Interviewer: Which surface does this antibody Fv cover on its target, a type II toxin-antitoxin system HicA family toxin?

The target sequence is: MLRPADPRKVVRVLSDLGFSCTRKRGSHLIMQHPDGRTTVIPFHSGEEIQRGLLRSIINDVGIDKDVFVSLLQGE

The starting design is: VH: QVQLVQSGAEVKKPGASVKVSCKAFGYTLSNDHIHWVRQAPGQGLEWVGWIFTGSGDTNYAQKFQGRVTMTRDTSISTAYMELSRLRSDDTAVYYCARLNFSIIALLIWGQGTMVTVSS VL: DIQMTQSPSSVSASVGDRVTIACRASESVYKLLNWYQQRPGKAPQLLIYAASYLQSGVPSRFSGSGSGTDFTLTINSLQPEDFATYYCQQDGRNIMTFGGGTKLEIK

Folding the sequences together gives this model.
């Protein structure tokens, strides 16, 4: 089950999947893959990314939800 | 039912080029990562690069940069890998494989194409 | 580039044995580590993805573990069809690297 997540961990997972931050708009990171896939990460101090936005990010990336959760739990 | 079928074996002289095809059956090759992996006789697997068939964007292993070109023709569901300035140590079986984004792994593989480079 | 080191390079074992194959990455790949089986004359086939998830149709005698830099493939109760070469592979940061392979032979 998806739970709210630390945006630092989400950015790390996306980086491992080959995404990189190509632009910042305020506290929002625009993460882009060389194949053109793009997602947006709100990176506010002390705030977690909520379930609904996490699901949107997973859909943008195209990854299995359970695999994504497993990667978030890895250190 | 879903499969990748590659072109036949090739024999080339040093300095020539080879172009290997990889045709998809059972689905449309439209938004896929197609990876190319080679295997010299008796040796391990070596990644050559990928093409994203939607955009045509590519990423090549540093070793092959400048000698490899990956392309696709989505109208016939076919990806291609061309390797130029061949030398004897390019002798290998060349595989195409489709990345499954959901699991981040090469799930569907072509049967392989033997490329032999000899004088 | 991340380098993948597999050990042992070859193993001689009997049907029914338990075999463990190790894979070490030169830097953390977290859980982005896959295992492939390759039978002679055939293309590789996916066994395990994300370090520990069995691909559909793979027998439960296969298992994978690890995170970070150290990973293990275990085959419990070897069967005749398991005699093949096994490769670990990472695909972090848009680059793939394979281990050198482990050839599993009948004793």
């Amino acid at each position: 089950m998806l739970r709210p997540a630390d945006p630092r961990k989400v950015v790390r997972v996306l980086s491992d999947l080959g995404f990189s931050c190509t632009r910042k708009r305020g506290s929002h990171l625009i993460m882009q893959h060389p194949d053109g896939r793009t997602t947006v990460i709100p990176f506010h101090s002390g705030e977690e990314i909520q379930r609904g936005l996490l699901r949107s990010i997973i859909n943008d990336v195209g990854i299995d939800k359970d695999v994504f959760v497993s990667l978030l739990q890895g250190e | 039912q879903v499969q990748l079928v590659q072109s036949g074996a090739e024999v080339k002289k040093p300095g020539a080029s080879v172009k290997v095809s990889c045709k998809a059956f059972g689905y449309t090759l439209s938004n896929d990562h197609i990876h190319w992996v080679r295997q010299a006789p008796g040796q391990g697997l070596e990644w050559v690069g990928w093409i994203f068939t939607g955009s045509g964007d590519t990423n090549y292993a540093q070793k092959f940069q400048g000698r490899v070109t990956m392309t696709r023709d989505t109208s016939i569901s076919t990806a291609y890998m061309e390797l130029s300035r061949l030398r004897s140590d390019d002798t290998a079986v060349y595989y195409c494989a489709r990345l499954n984004f959901s699991i981040i792994a090469l799930l569907i593989w072509g049967q392989g194409t033997m490329v032999t480079v000899s004088s | 580039d991340i380098q993948m080191t597999q050990s042992p390079s070859s193993v001689s074992a009997s049907v029914g044995d338990r075999v463990t194959i190790a894979c070490r990455a030169s830097e953390s790949v977290y859980k982005l580590l896959n295992w492939y089986q390759q039978r002679p004359g055939k293309a590789p086939q996916l066994l395990i993805y994300a370090a520990s998830y069995l691909q559909s149709g793979v027998p439960s005698r296969f298992s994978g573990s690890g995170s970070g830099t150290d990973f293990t493939l275990t085959i419990n109760s070897l069967q005749p069809e398991d005699f093949a070469t096994y490769y670990c592979q990472q695909d972090g940061r848009n680059i793939m690297t394979f281990g050198g392979g482990t050839k599993l032979e009948i004793k």

Designer: It covers two helical stretches, around Asp16 and Val67, and the loop carrying Pro34 and Asp35. Every structure and binding effect here is computed rather than measured. Numbering runs sequentially along each chain, and binder residues are marked VH or VL.

Interviewer: VL Asn94 hydrogen-bonds to target His33 and the Gly18 backbone. What is your verdict on VL N94S: a help, a hindrance or neither?

Designer: A predicted hindrance against the reference, meaning the best design so far, which for now is the start. No reliable pose emerges, but serine may be too short to bridge those partners.

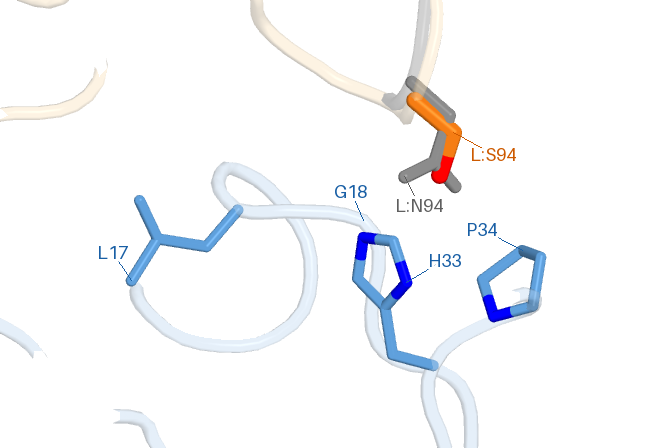
VL N94S is shown with the old side chain in gray, the new in orange, and target Leu17, Gly18, His33 and Pro34 in blue. Each close-up shows one of several predicted models, with close polar atoms joined by dashes; a bond that most other predictions lack is treated as absent in the text.

Interviewer: Does VL N94Y, at that same site, favour binding when paired with VH F101D, which replaces a ring resting on target Arg37?

Designer: The pair strongly disfavours predicted binding, and the geometry is uncertain. Tyrosine may crowd the site, or aspartate may sacrifice useful packing, but I cannot divide the blame.

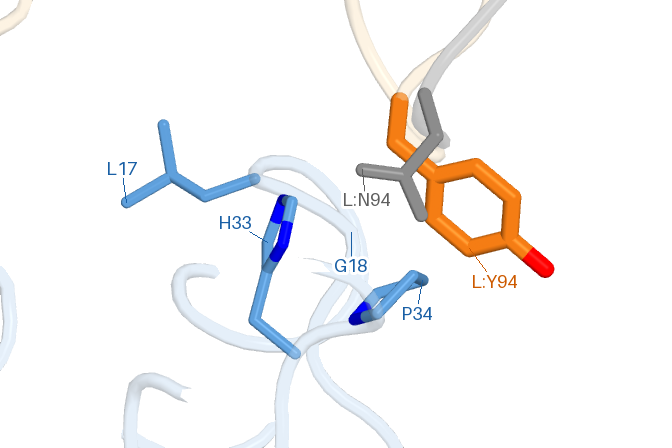
VL N94Y is shown beside target Leu17, Gly18, His33 and Pro34.

Interviewer: VL Lys31 only grazes target Ser70 and Leu71. Is VL K31H tolerated without loss of affinity?

Designer: No, predicted affinity drops. There is no dependable structure to explain why, though lysine's reach or charge may matter.

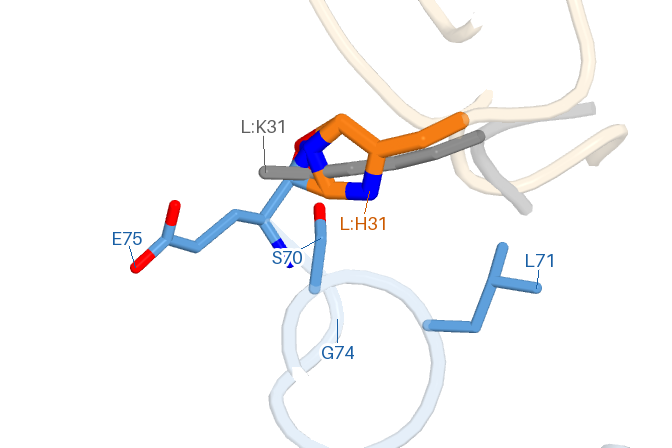
VL K31H is shown near target Ser70, Leu71, Gly74 and Glu75.

Interviewer: VL Tyr49, in the framework, lies against target Val67, and VL Tyr53 against target Ser70. True or false: the candidate with VL Y49H and Y53K binds less tightly than the reference.

Designer: True, as modelled. Its placement is unresolved. This partly nonpolar helix face may prefer the larger aromatic rings, although neither substitution is tested alone.

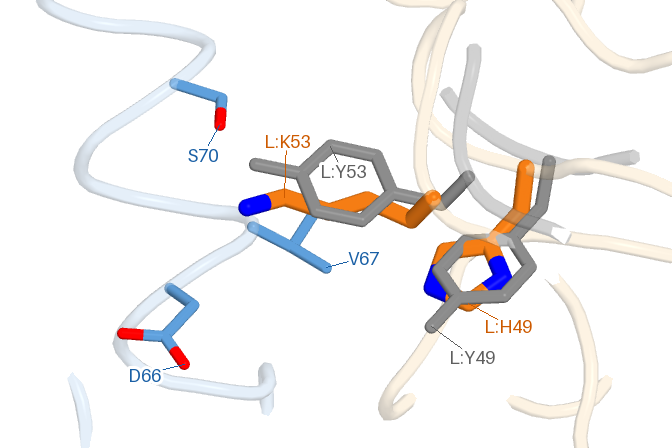
VL Y49H and Y53K are shown with target Asp66, Val67 and Ser70.

Interviewer: VH Phe52 leans on target Asp35. Does binding rise after VH F52K?

Designer: No, it is predicted to fall, with no trustworthy pose. Lysine near aspartate sounds attractive, but a flexible chain probably cannot replace the ring's flat packing surface.

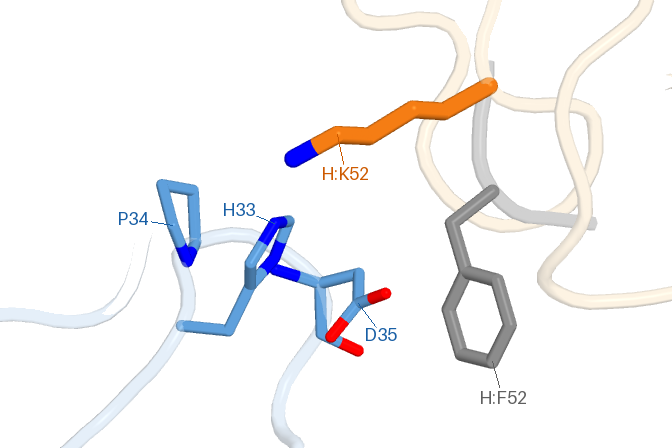
VH F52K is shown beside target His33, Pro34 and Asp35.

Interviewer: VH Ser102 shares a backbone-to-backbone hydrogen bond with target Asp64. Is VH S102N a help, a hindrance or neither?

Designer: A hindrance, by prediction. The new contacts are uncertain, and the old one offers no explanation, since asparagine could make the same backbone bond.

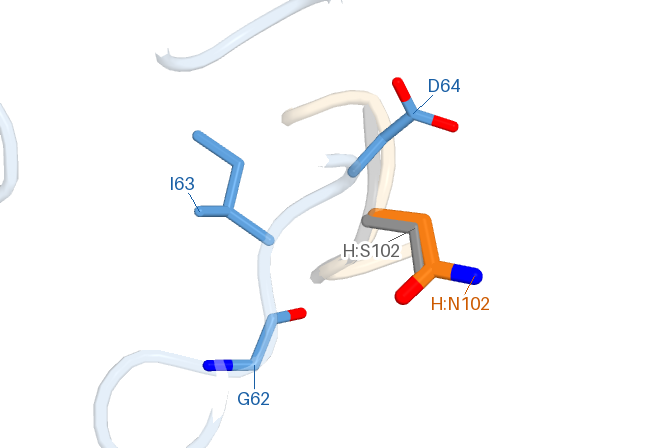
VH S102N is shown with target Gly62, Ile63 and Asp64.

Interviewer: VL Y53F removes the hydroxyl from the ring touching target Ser70. Does that favour binding or disfavour it?

Designer: It greatly favours predicted binding, and this candidate becomes the reference. VL Phe53 covers target Asp66, Val67 and Ser70, while VH Ser102 gains a backbone bond to target Gly62. Shedding a hydroxyl that is costly to bury may let the ring settle against the helix.

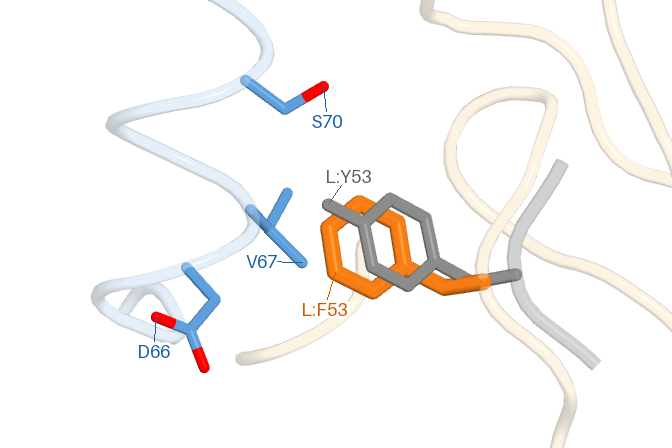
VL Y53F is shown with target Asp66, Val67 and Ser70.

Interviewer: In this reference, VH His33 hydrogen-bonds to target Asp35. Is VH H33D tolerated?

Designer: No, the computed loss of affinity is large. No clear binding arrangement emerges, but replacing a hydrogen-bond partner with a negative charge probably repels target Asp35.

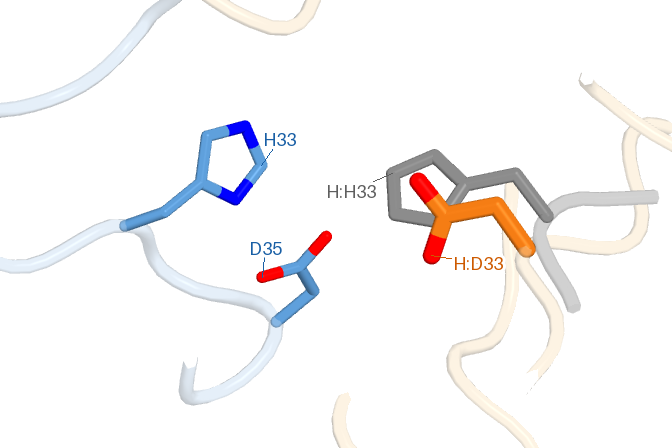
VH H33D is shown near the target's own His33 and Asp35.

Interviewer: VL Leu32 nestles against target Asp16, Leu17 and Leu71. True or false: VL L32I weakens binding.

Designer: True, in the prediction. Isoleucine touches the same residues, and VH His33 and Trp50 even gain packing on target Asp35 and Pro34, respectively. The contacts don't explain the loss, though the site may prefer leucine's shape.

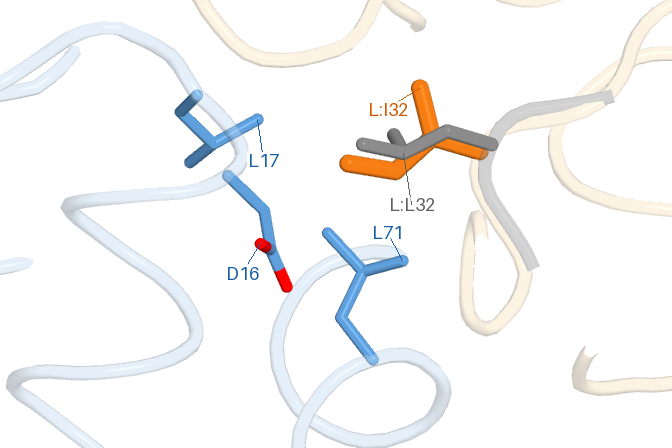
VL L32I is shown with target Asp16, Leu17 and Leu71.

Interviewer: VL Asn94 still hydrogen-bonds to target His33. Can you determine whether binding rises after VL N94G?

Designer: It is expected to fall. Glycine loses that bond and merely brushes target Gly18. Together with the serine result, this suggests the site needs asparagine's polar group and reach.

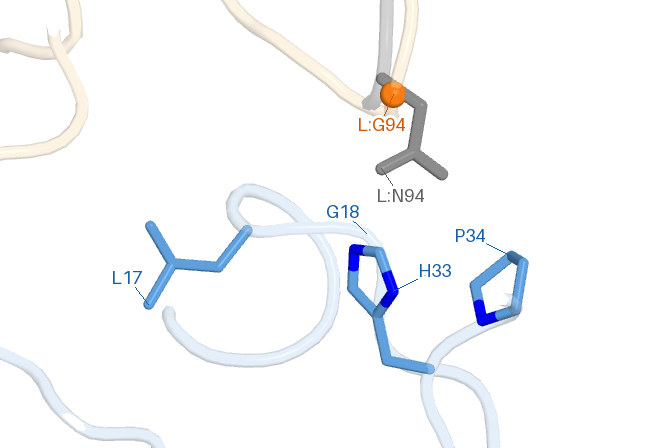
VL N94G is shown beside target Leu17, Gly18, His33 and Pro34.

Interviewer: VL Gly92 scarcely meets target Asp16. What is your verdict on VL G92R?

Designer: A large predicted help, so it joins VL Y53F in the reference. Arginine lies against target Asp16 and forms a salt bridge with it, which likely drives the gain. Elsewhere, VL Asn94 gains a hydrogen bond to the target Leu17 backbone, while VL Leu32 loses its packing on that residue.

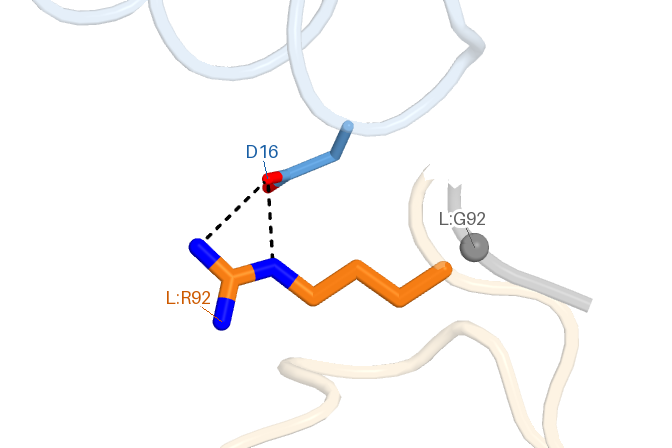
VL G92R is shown with target Asp16.

Interviewer: VH Ser102 has its backbone bond to target Asp64, and VL Tyr30 rests on target Arg12, Asp16 and Glu75. Do VH S102Y and VL Y30W together favour binding?

Designer: They disfavour it, as computed. VH Tyr102 keeps the bond and packs against target Ile63 and Asp64. VL Trp30 contacts target Arg12, Gly74 and Glu75 and hydrogen-bonds to Asp16. Further contacts appear elsewhere, so the contacts don't explain the decline, and neither substitution can be singled out.

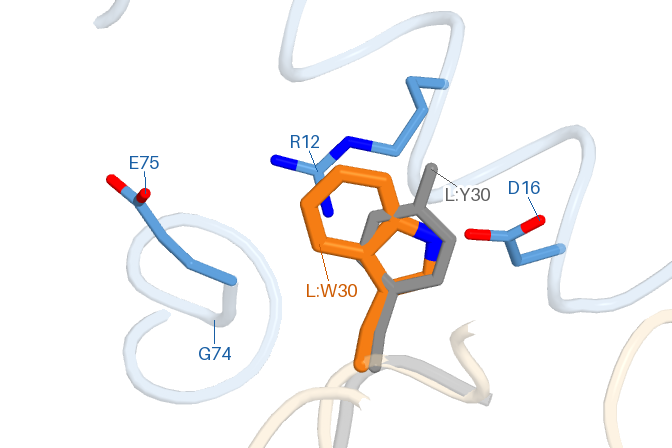
VL Y30W is shown among target Arg12, Asp16, Gly74 and Glu75.

Interviewer: VH Asp57 just reaches target Pro34. Is VH D57E tolerated?

Designer: Yes, with predicted affinity about unchanged, so the reference stays. The longer glutamate packs against target Pro34, but VL Lys31 loses its packing on target Ser70, and VL Asn94 its bond to target Leu17. These changes may cancel.

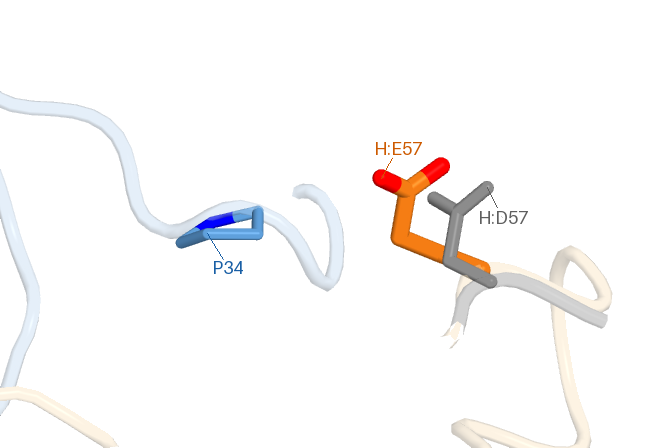
VH D57E is shown beside target Pro34.

Interviewer: True or false: VH D57S, at the same glancing contact, weakens binding.

Designer: False; modelled binding is roughly equal, and the substitution is not kept. Serine hydrogen-bonds to the target Pro34 backbone, while VL Lys31 again loses its packing. This VH position seems to be a permissive edge.

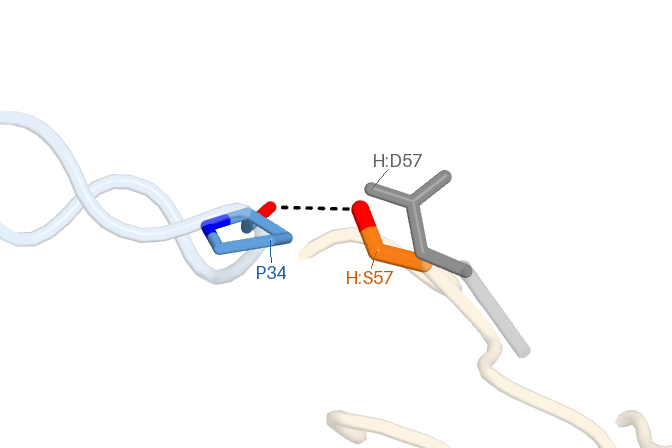
VH D57S is shown beside target Pro34.

Interviewer: VH Phe101 now only skims target Asp35, Arg37, Gly62 and Ile63, while VL Tyr30 still lies on target Arg12, Asp16 and Glu75. Does binding rise after VH F101I with VL Y30S?

Designer: Yes, it is predicted to rise, and both enter the reference. Each new residue touches the target only lightly. VL Lys31 trades packing for a hydrogen bond to target Ser70, VL Leu32 regains target Leu17, and VL Asn94 loses its bond to that leucine. Smaller side chains may let their neighbours settle, but the credit belongs to the pair.

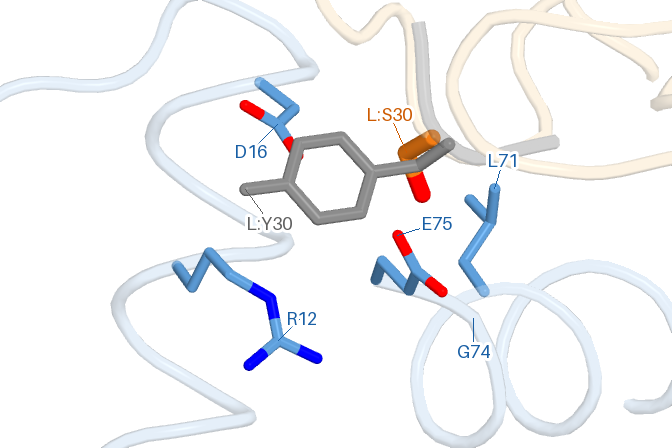
VL Y30S is shown among target Arg12, Asp16, Leu71, Gly74 and Glu75.

Interviewer: With VL Leu32 again against target Asp16, Leu17 and Leu71, is VL L32W a help, a hindrance or neither?

Designer: A severe predicted hindrance. Tryptophan keeps those contacts and adds a hydrogen bond to target Asp16, so the contacts alone don't account for it. Since isoleucine also loses ground, I infer that exact shape matters here.

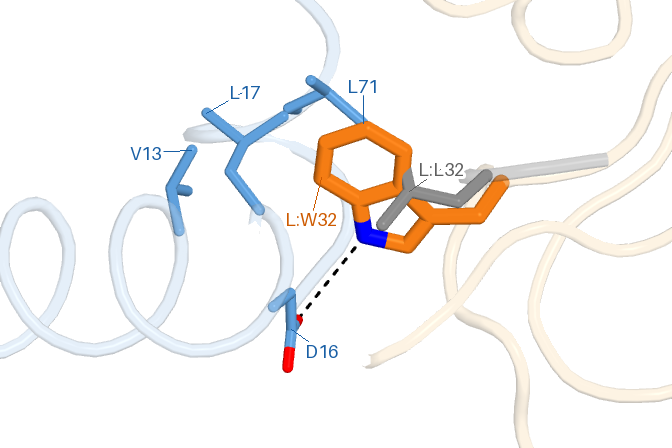
VL L32W is shown with target Val13, Asp16, Leu17 and Leu71.

Interviewer: VH Phe52 sits on target Asp35, and VH Ser102 now bonds to the target Asp64 backbone through both backbone and side chain. Does VH F52Y with VH S102W favour binding or disfavour it?

Designer: Neither, the prediction suggests, so the reference stands. VH Tyr52 keeps the packing and adds a hydrogen bond to the target Asp35 backbone. VH Trp102 spreads over target Gly62, Ile63 and Asp64 and still hydrogen-bonds to Asp64. The cost of burying polar groups may offset the added contact.

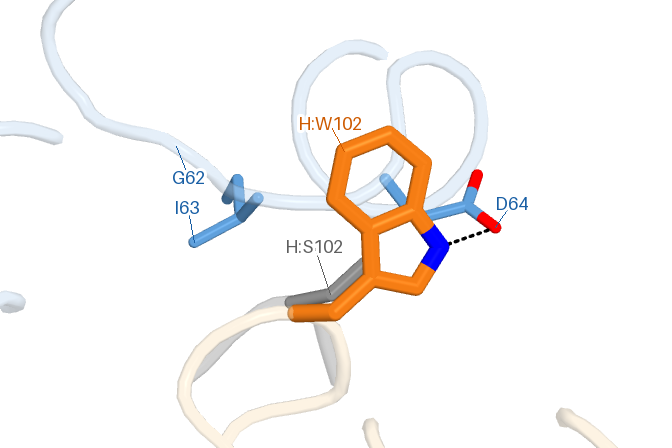
VH S102W is shown with target Gly62, Ile63 and Asp64.

Interviewer: VH His33 both packs against and hydrogen-bonds to target Asp35. Is VH H33Y tolerated alongside VH S102A, which removes the hydroxyl bonded to target Asp64?

Designer: Yes, expected affinity is about level, and neither is carried forward. Tyrosine preserves both interactions with target Asp35, while alanine keeps only the backbone bond. The serine hydroxyl looks dispensable, although one substitution could be masking the other.

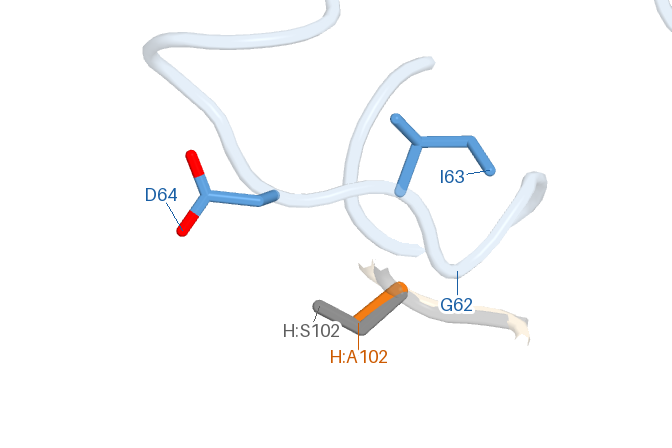
VH S102A is shown with target Gly62, Ile63 and Asp64.

Interviewer: Which candidate is best overall?

Designer: The one carrying VH F101I with VL Y30S, Y53F and G92R. It is predicted to bind far better than the start, and its modelled interface is confident.

Its sequence is: VH: QVQLVQSGAEVKKPGASVKVSCKAFGYTLSNDHIHWVRQAPGQGLEWVGWIFTGSGDTNYAQKFQGRVTMTRDTSISTAYMELSRLRSDDTAVYYCARLNISIIALLIWGQGTMVTVSS VL: DIQMTQSPSSVSASVGDRVTIACRASESVSKLLNWYQQRPGKAPQLLIYAASFLQSGVPSRFSGSGSGTDFTLTINSLQPEDFATYYCQQDRRNIMTFGGGTKLEIK

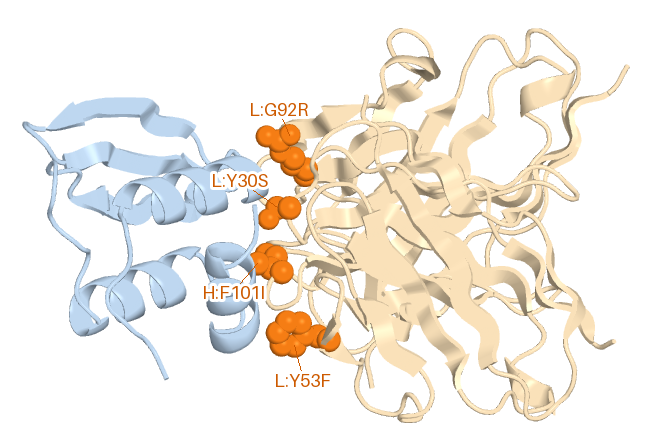
The whole final complex is shown with the target in pale blue, the binder in pale orange and the side chains that differ from the start as orange spheres.

Interviewer: What does this target want from a binder?

Designer: The predictions favour arginine at VL 92 to pair with target Asp16, and phenylalanine at VL 53 against target Asp66, Val67 and Ser70, with VL Tyr49 and Lys31 alongside. Aliphatic side chains cover the nonpolar patch: VL Leu32 on target Leu17 and Leu71, and VH Ile104, which is never varied, on target Leu17 and Ile63.

They also favour VL Asn94 for target His33, and a hydrogen-bonding ring at VH 33 plus an aromatic ring at VH 52 for target Asp35. VH 102 holds target Asp64 through its backbone, and no candidate replacing that serine comes out ahead. Smaller residues at VH 101 and VL 30 are favoured together.

The predictions argue against an acid at VH 33, lysine at VH 52, shortening VL Asn94 or reshaping VL Leu32. On this surface, extra contacts alone are a poor guide to predicted affinity.